Biochemist: What surface does this nanobody cover? The target is a bacterial four-helix bundle protein: MVGSYERLEVWERAHALALRIYAVTRNFPRAELYGLVSQLRRAAVGVPTNIAEGQSRASRKDYLRFCFIARGSLSELTYLLRLARDLGYVSVEDYTSAVEECDRVGRMLNGLMNYLGKSQVARV

The starting binder is: EVQLQASGGGLVQAGGSLRLSCAASGSFYGLVSMAWYRQSPGKERELVAKSVGASTRIADSVKGRFTISNDAAKNTVDLQMNSLKPEDTAVYYCNAYVLETGGSGIRESTVWGQGTQVTVSS

The predicted pose of the binder on its target:
Amino acid sequence: MVGSYERLEVWERAHALALRIYAVTRNFPRAELYGLVSQLRRAAVGVPTNIAEGQSRASRKDYLRFCFIARGSLSELTYLLRLARDLGYVSVEDYTSAVEECDRVGRMLNGLMNYLGKSQVARV
Amino acid sequence: EVQLQASGGGLVQAGGSLRLSCAASGSFYGLVSMAWYRQSPGKERELVAKSVGASTRIADSVKGRFTISNDAAKNTVDLQMNSLKPEDTAVYYCNAYVLETGGSGIRESTVWGQGTQVTVSS
Repeated sequence: MVGSYERLEVWERAHALALRIYAVTRNFPRAELYGLVSQLRRAAVGVPTNIAEGQSRASRKDYLRFCFIARGSLSELTYLLRLARDLGYVSVEDYTSAVEECDRVGRMLNGLMNYLGKSQVARV
Repeated sequence: EVQLQASGGGLVQAGGSLRLSCAASGSFYGLVSMAWYRQSPGKERELVAKSVGASTRIADSVKGRFTISNDAAKNTVDLQMNSLKPEDTAVYYCNAYVLETGGSGIRESTVWGQGTQVTVSS
């Protein structure tokens, strides 16, 4: 069953992650405003926005499709965080904390996707 | 630091209505969600209603009678309680999930209000 608890909790954490990325990027060099800052924030926002879009769909198949898109955004975010650390824009501490939250959201999202897929369990 | 101030409780006759309000103040980077919980004597604290972004959740026991609304500009969340029953008598607590900045960076935390008594007489 897709409970309102599971979708609300994953969205809640994804929204918190997006806020974290806005905080992490606030002091990047101005030269990165339309570069790495924009890319990080768009990837971060893509996670909760696609979860919310999936929640609004009538079919479980469509919901699952948007969850896949959200997971793609999360993967992009994880890479961009690594790049930001390697360029010296993000401290090791802030990087580690942000990646831990990316991992947590990823696990919750995978759990939701597994739940959405299991109603088709007779086939897989 | 984040503080939650709840108001609006009191004594009301069964069938009546009350509106609870909770305001978040203080220093925080972001407000993720706000919620109302309640606790009756001898029972565990239970979720009544939660507001997360544009989405809401209402507990089954009060669905159709209670609604939750927020004002993001004021960082407030209100609980409208209609068709009150003696069973709704409890201390009502507001709750917020926030992001704070501090000495060791960015932290997620849960903050509780002091609680407000709601008493519904038969």

Structural biologist: Mostly one helical face, from target Y5 to V24, where charged side chains mingle with hydrophobic ones. Numbering is sequential along each chain, not an antibody scheme. All structures and binding changes here are computed, not measured in the lab. The baseline is the best design so far.

Biochemist: Will Y97N, in CDR3, let the binder engage the target more strongly?

Structural biologist: No, far less strongly, the prediction says. The tyrosine lies against target E12 and A16 and hydrogen-bonds to R13. Asparagine is probably too small to cover that patch, and no reliable complex emerges.

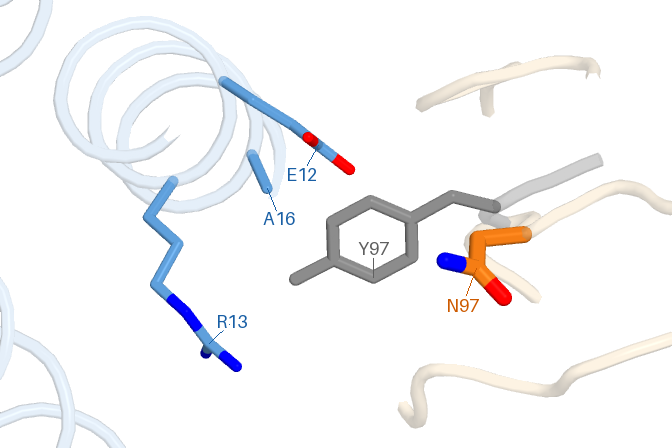
Y97N beside target E12, R13 and A16, with the old side chain gray, the new one orange and the target's residues blue. These views use one predicted model apiece and draw its polar contacts as dashes; some don't hold up in repeat predictions, and the text doesn't count them.

Biochemist: Is E108R something I'd regret ordering?

Structural biologist: Probably; predicted binding gets much worse. This CDR3 glutamate forms salt bridges with target R13 and R20, though it also sits near the acidic E101. Reversing its charge presumably turns both bridges into repulsion, and the binder's placement becomes uncertain.

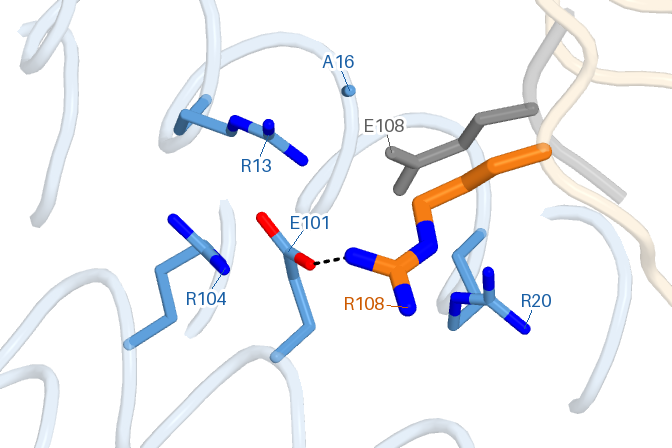
E108R with target R13, R20 and E101.

Biochemist: True or false: Y29R, in CDR1, would boost affinity.

Structural biologist: False; predicted affinity goes down. The tyrosine rests on target Y22 and A23 and hydrogen-bonds to their backbone. Arginine gives no dependable pose, perhaps because a flexible, charged chain replaces a flat ring poorly.

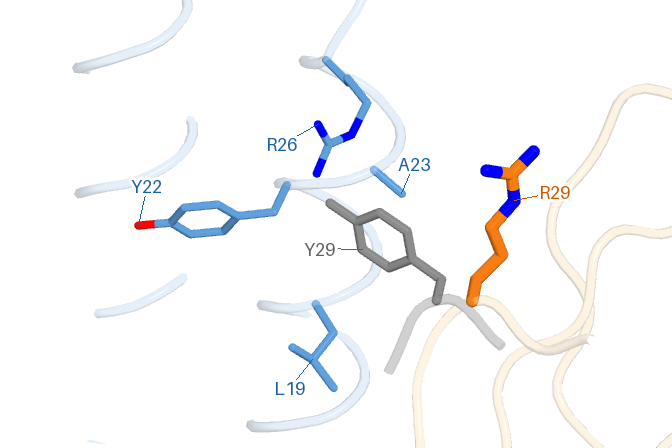
Y29R with target Y22, A23 and R26.

Biochemist: Would G53I likely compromise the binder's hold?

Structural biologist: Yes, the modelled hold weakens. This CDR2 glycine only grazes target W11. Isoleucine may crowd the site or strain the loop, but without a trustworthy pose I can't tell which.

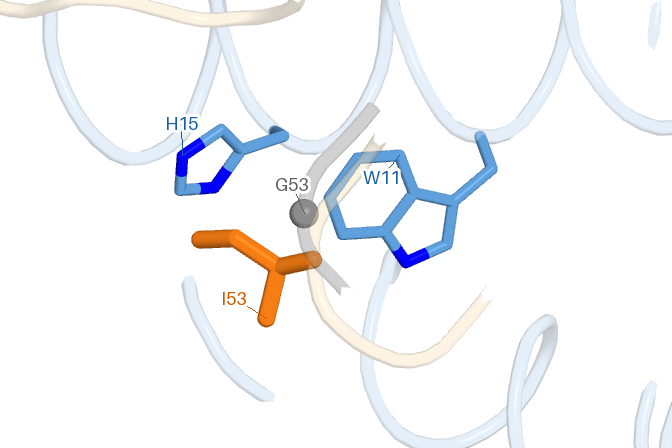
G53I with target W11 and H15.

Biochemist: Does the G30P variant show enhanced affinity over the baseline?

Structural biologist: No, predicted affinity is diminished. G30, in CDR1, just brushes target L19, and the variant has no settled position. So slight a contact explains little; proline may restrict a backbone that needs glycine's freedom.

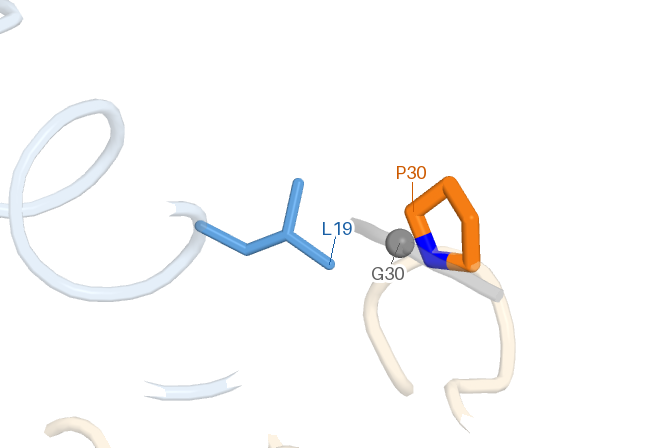
G30P beside target L19.

Biochemist: Will G53P with S55T make the binder engage more strongly?

Structural biologist: No, much less strongly in the prediction. In CDR2, G53 skims target W11, and S55 skims L8 and Q55. The pair yields no convincing complex. Both replacements of G53 have now fared poorly, but S55T could share the blame here.

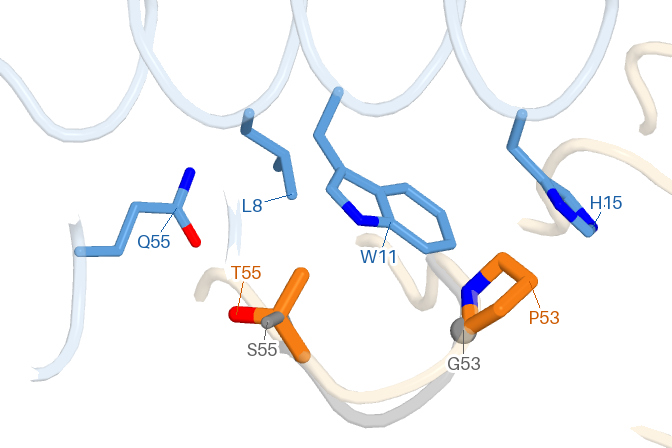
G53P and S55T, laid onto the baseline pose, with target L8, W11 and Q55.

Biochemist: Would I regret ordering L99A?

Structural biologist: Probably; binding is predicted to worsen. This CDR3 leucine covers target A16 and L19. Alanine likely leaves that hydrophobic patch underfilled, and the docking becomes unreliable.

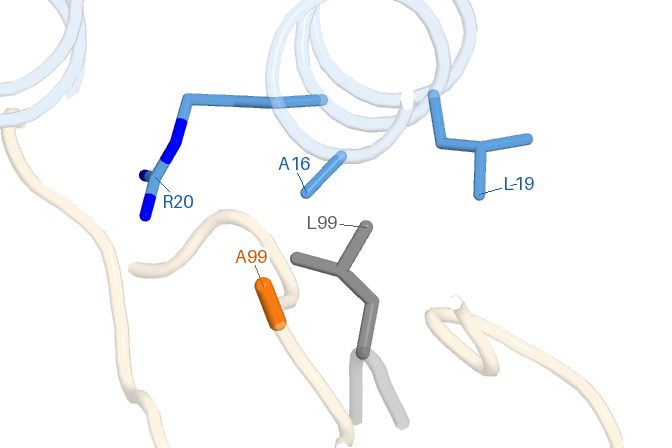
L99A, laid onto the baseline pose, with target A16, L19 and R20.

Biochemist: True or false: S33Y with L99F would raise affinity.

Structural biologist: False; computed affinity falls sharply. S33, in CDR1, hydrogen-bonds to target E12, while L99 sits on A16 and L19. Both side chains grow, and no clear binding mode remains. This design alone can't say which mutation is responsible.

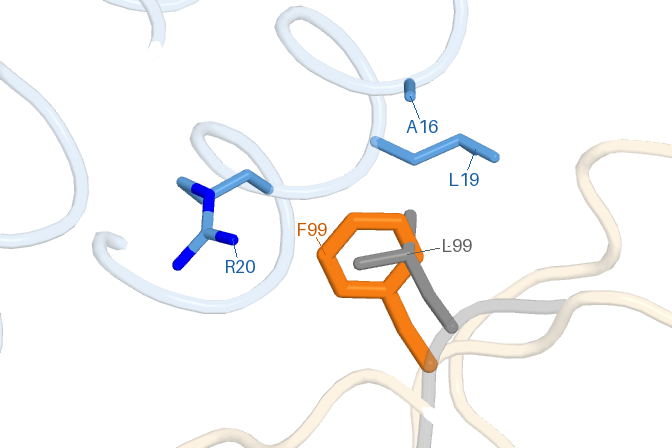
L99F with target A16, L19 and R20.

Biochemist: Would Y29F compromise the hold?

Structural biologist: Unlikely; the hold is predicted to tighten. Removing the hydroxyl costs the hydrogen bonding to the target backbone, but the ring stays on Y22 and A23 and now reaches R26. Binder R57 also picks up target L8. The ring apparently matters more than the hydroxyl. Y29F enters the baseline.

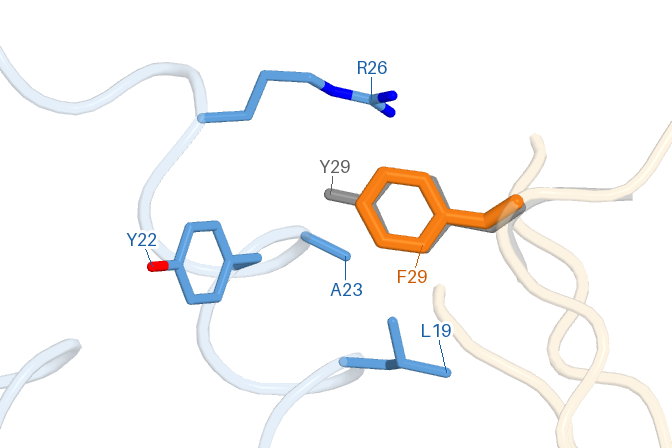
Y29F with target Y22, A23 and R26.

Biochemist: Does V32A enhance affinity over that new baseline?

Structural biologist: No, modelled affinity is diminished. The CDR1 valine touches target E12 and A16, whereas alanine reaches only A16. Valine's extra methyl groups seem to fill useful space.

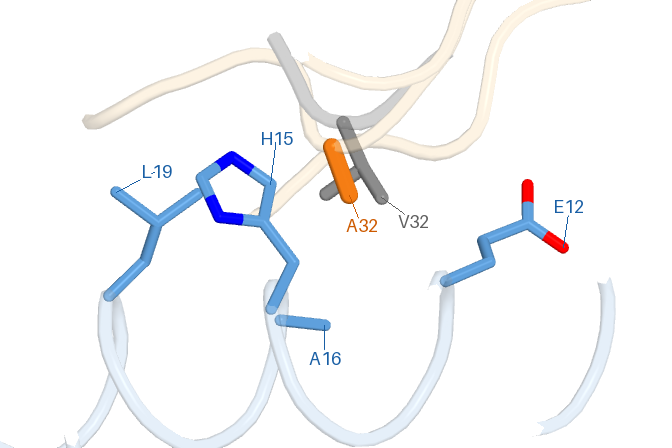
V32A with target E12 and A16.

Biochemist: Will K50N with V52N strengthen engagement?

Structural biologist: No, predicted engagement is far weaker. In CDR2, K50 contacts target L8 and forms a salt bridge with E12, while V52 nestles against L8, W11 and E12. The variant can't be placed with confidence. Losing the charge or putting an amide on a hydrophobic patch could each be responsible.

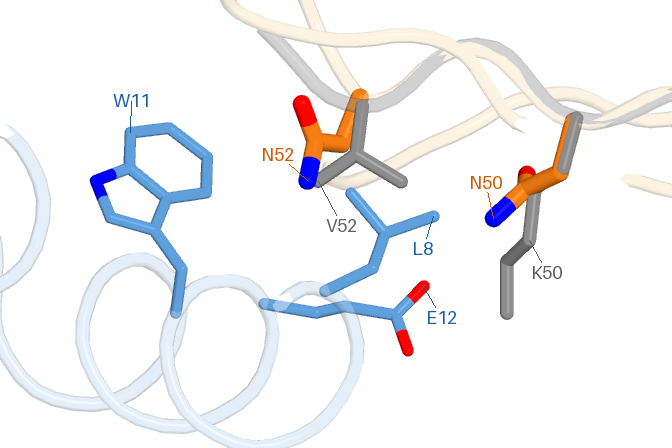
K50N and V52N, laid onto the baseline pose, with target L8, W11 and E12.

Biochemist: Is I106K an order I'd regret?

Structural biologist: Probably; computed binding gets much worse. This CDR3 isoleucine leans on target R20, A23 and V24. Lysine would bring positive charge to a nonpolar spot beside an arginine, which may be why no credible pose appears.

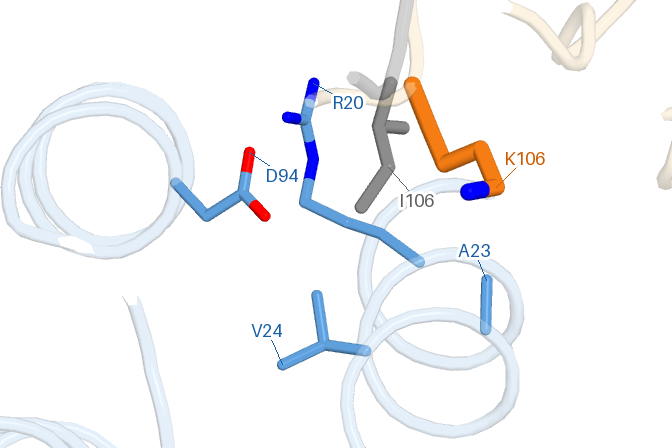
I106K with target R20, A23 and V24.

Biochemist: True or false: Y97H with G105V would boost affinity.

Structural biologist: False; predicted affinity stays about level. Histidine gives up tyrosine's packing and its hydrogen bond to target R13, only brushing E12. Binder V32 loses target E12, and binder E108 its bridge to R20. But where G105 grazed target D94, valine meets E93, and binder I106 gains D94. Gains may offset losses, and the baseline keeps neither mutation.

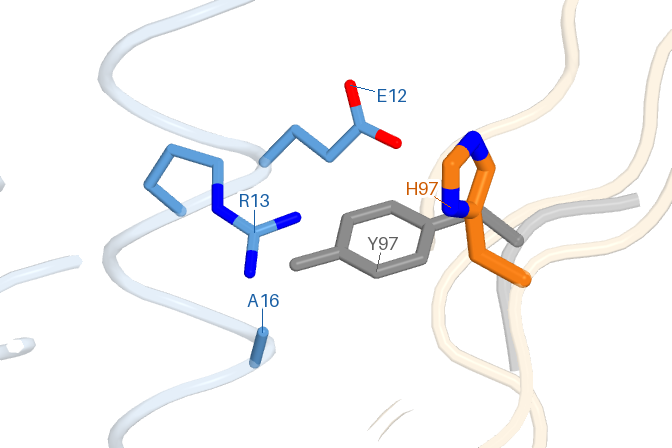
Y97H with target E12, R13 and A16.

Biochemist: Would F29S compromise the hold?

Structural biologist: Yes, the prediction is a looser hold. Phenylalanine contacts target Y22, A23 and R26, while serine keeps no consistent contact. Together with the arginine result, that suggests this site favors an aromatic ring.

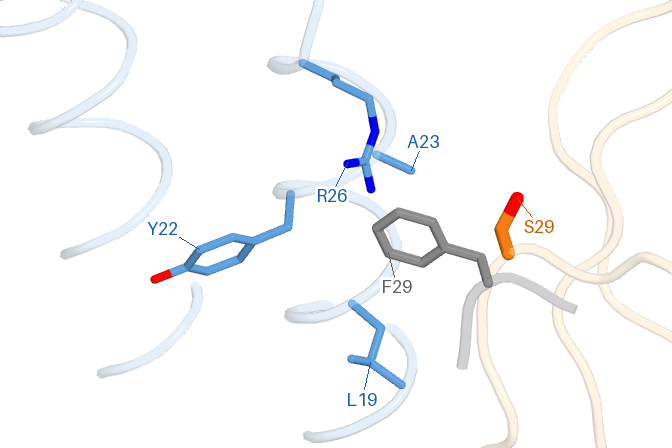
F29S with target Y22, A23 and R26.

Biochemist: Does V52A show enhanced affinity over the baseline?

Structural biologist: Yes, predicted affinity is enhanced. Alanine keeps target L8 and W11 but lets go of E12. Binder R57 loses target L8, and binder Y97 loses A16 and its hydrogen bond to R13. Those losses don't explain the gain, though a smaller side chain might let the loop settle more comfortably. V52A is carried forward.

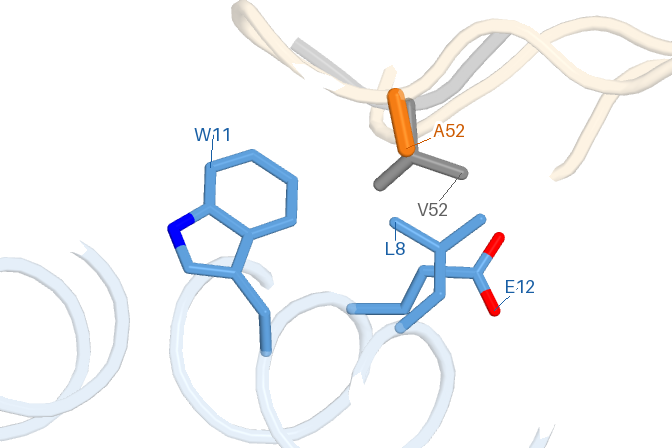
V52A with target L8, W11 and E12.

Biochemist: Will L99F, on its own now, let the binder engage more strongly?

Structural biologist: Yes, more strongly, as modelled. In this baseline leucine touches target L19 and R20; the broader phenylalanine adds A16. Binder Y97 regains A16, and binder S55 contacts target L8 and hydrogen-bonds to Q55. Meanwhile binder I106 loses target R20, and E108 its bridge to R13. L99F joins the baseline. That casts suspicion on S33Y in the earlier pair, although the background has changed too.

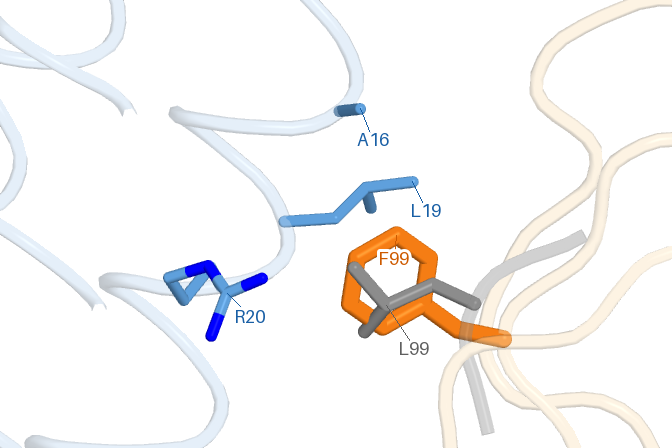
L99F with target A16, L19 and R20.

Biochemist: Would I regret ordering T56F with F99I?

Structural biologist: Probably; expected binding gets worse. T56, in CDR2, grazes target L8, and phenylalanine there finds no lasting partner. Isoleucine at 99 keeps target A16 and L19 but drops R20. Binder I106 trades target R26 for R20 and V24, E108 recovers its bridge to R13, and S55 slips off L8. Losing the ring at 99 may hurt, but T56F isn't cleared.

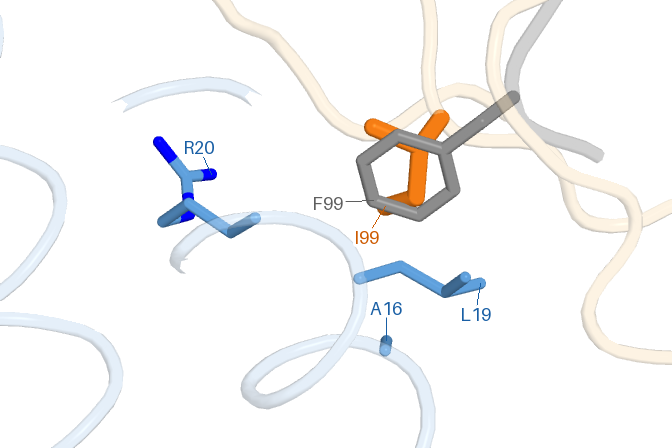
F99I with target A16, L19 and R20.

Biochemist: True or false: A54P with S55F would boost affinity.

Structural biologist: True, predicted affinity goes up. In CDR2, A54 has no regular contact, while proline rests on target W11. Phenylalanine at 55 sacrifices serine's hydrogen bond to target Q55 but spreads across R7, L8, W11, I51, A52 and Q55. The ring plausibly buries nonpolar surface between helices, and proline may steady the loop, though their contributions can't be separated. Both are kept.

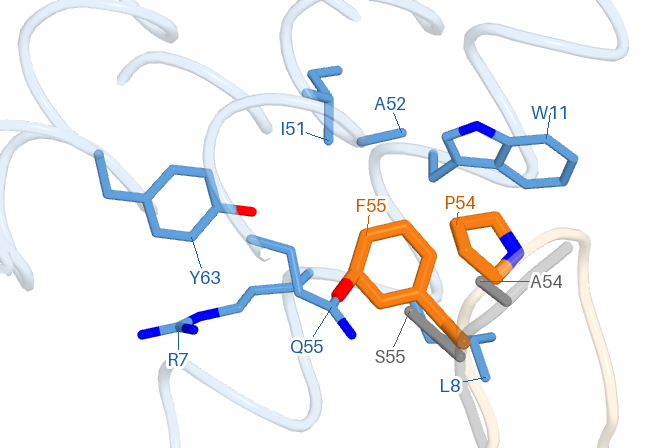
A54P and S55F with target R7, L8, W11, I51, A52 and Q55.

Biochemist: Which design is best overall?

Structural biologist: That one, carrying Y29F, V52A, A54P, S55F and L99F. It has a confidently modelled interface and is predicted to bind far better than the start: EVQLQASGGGLVQAGGSLRLSCAASGSFFGLVSMAWYRQSPGKERELVAKSAGPFTRIADSVKGRFTISNDAAKNTVDLQMNSLKPEDTAVYYCNAYVFETGGSGIRESTVWGQGTQVTVSS

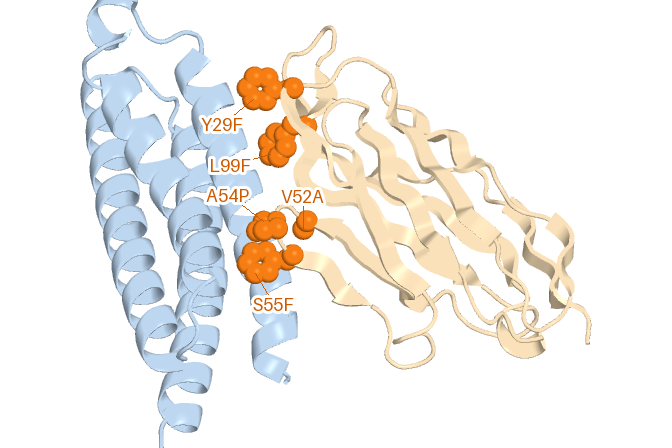
The whole final complex, with the target pale blue, the binder pale orange and the side chains that differ from the start as orange spheres.

Biochemist: So what does this target want from a binder?

Structural biologist: The predictions favor hydrophobic coverage along the helix. That means phenylalanine at binder 29, against target L19, Y22, A23 and R26, and at 99, over A16, L19 and R20. They also favor P54 and F55 as a pair around target W11, with the ring reaching I51 and A52. Size depends on the site: alanine is preferred to valine at binder 52, but valine to alanine at 32. Binder Y97 covers target E12 and A16, and I106 supplies nonpolar contact with A23 and R26.

Around that packing, the favored design matches charges. Binder K50 and S33 meet target E12 with a salt bridge and a hydrogen bond, R57 pairs with E9, and E108 with R20. The predictions argue against positive charge at binder 29, 106 or 108, against small side chains at 29, 97 or 99, and against isoleucine at 53 or proline at 30, where glycine does better. Individual hydrogen bonds look more expendable, since several disappear as predicted binding improves.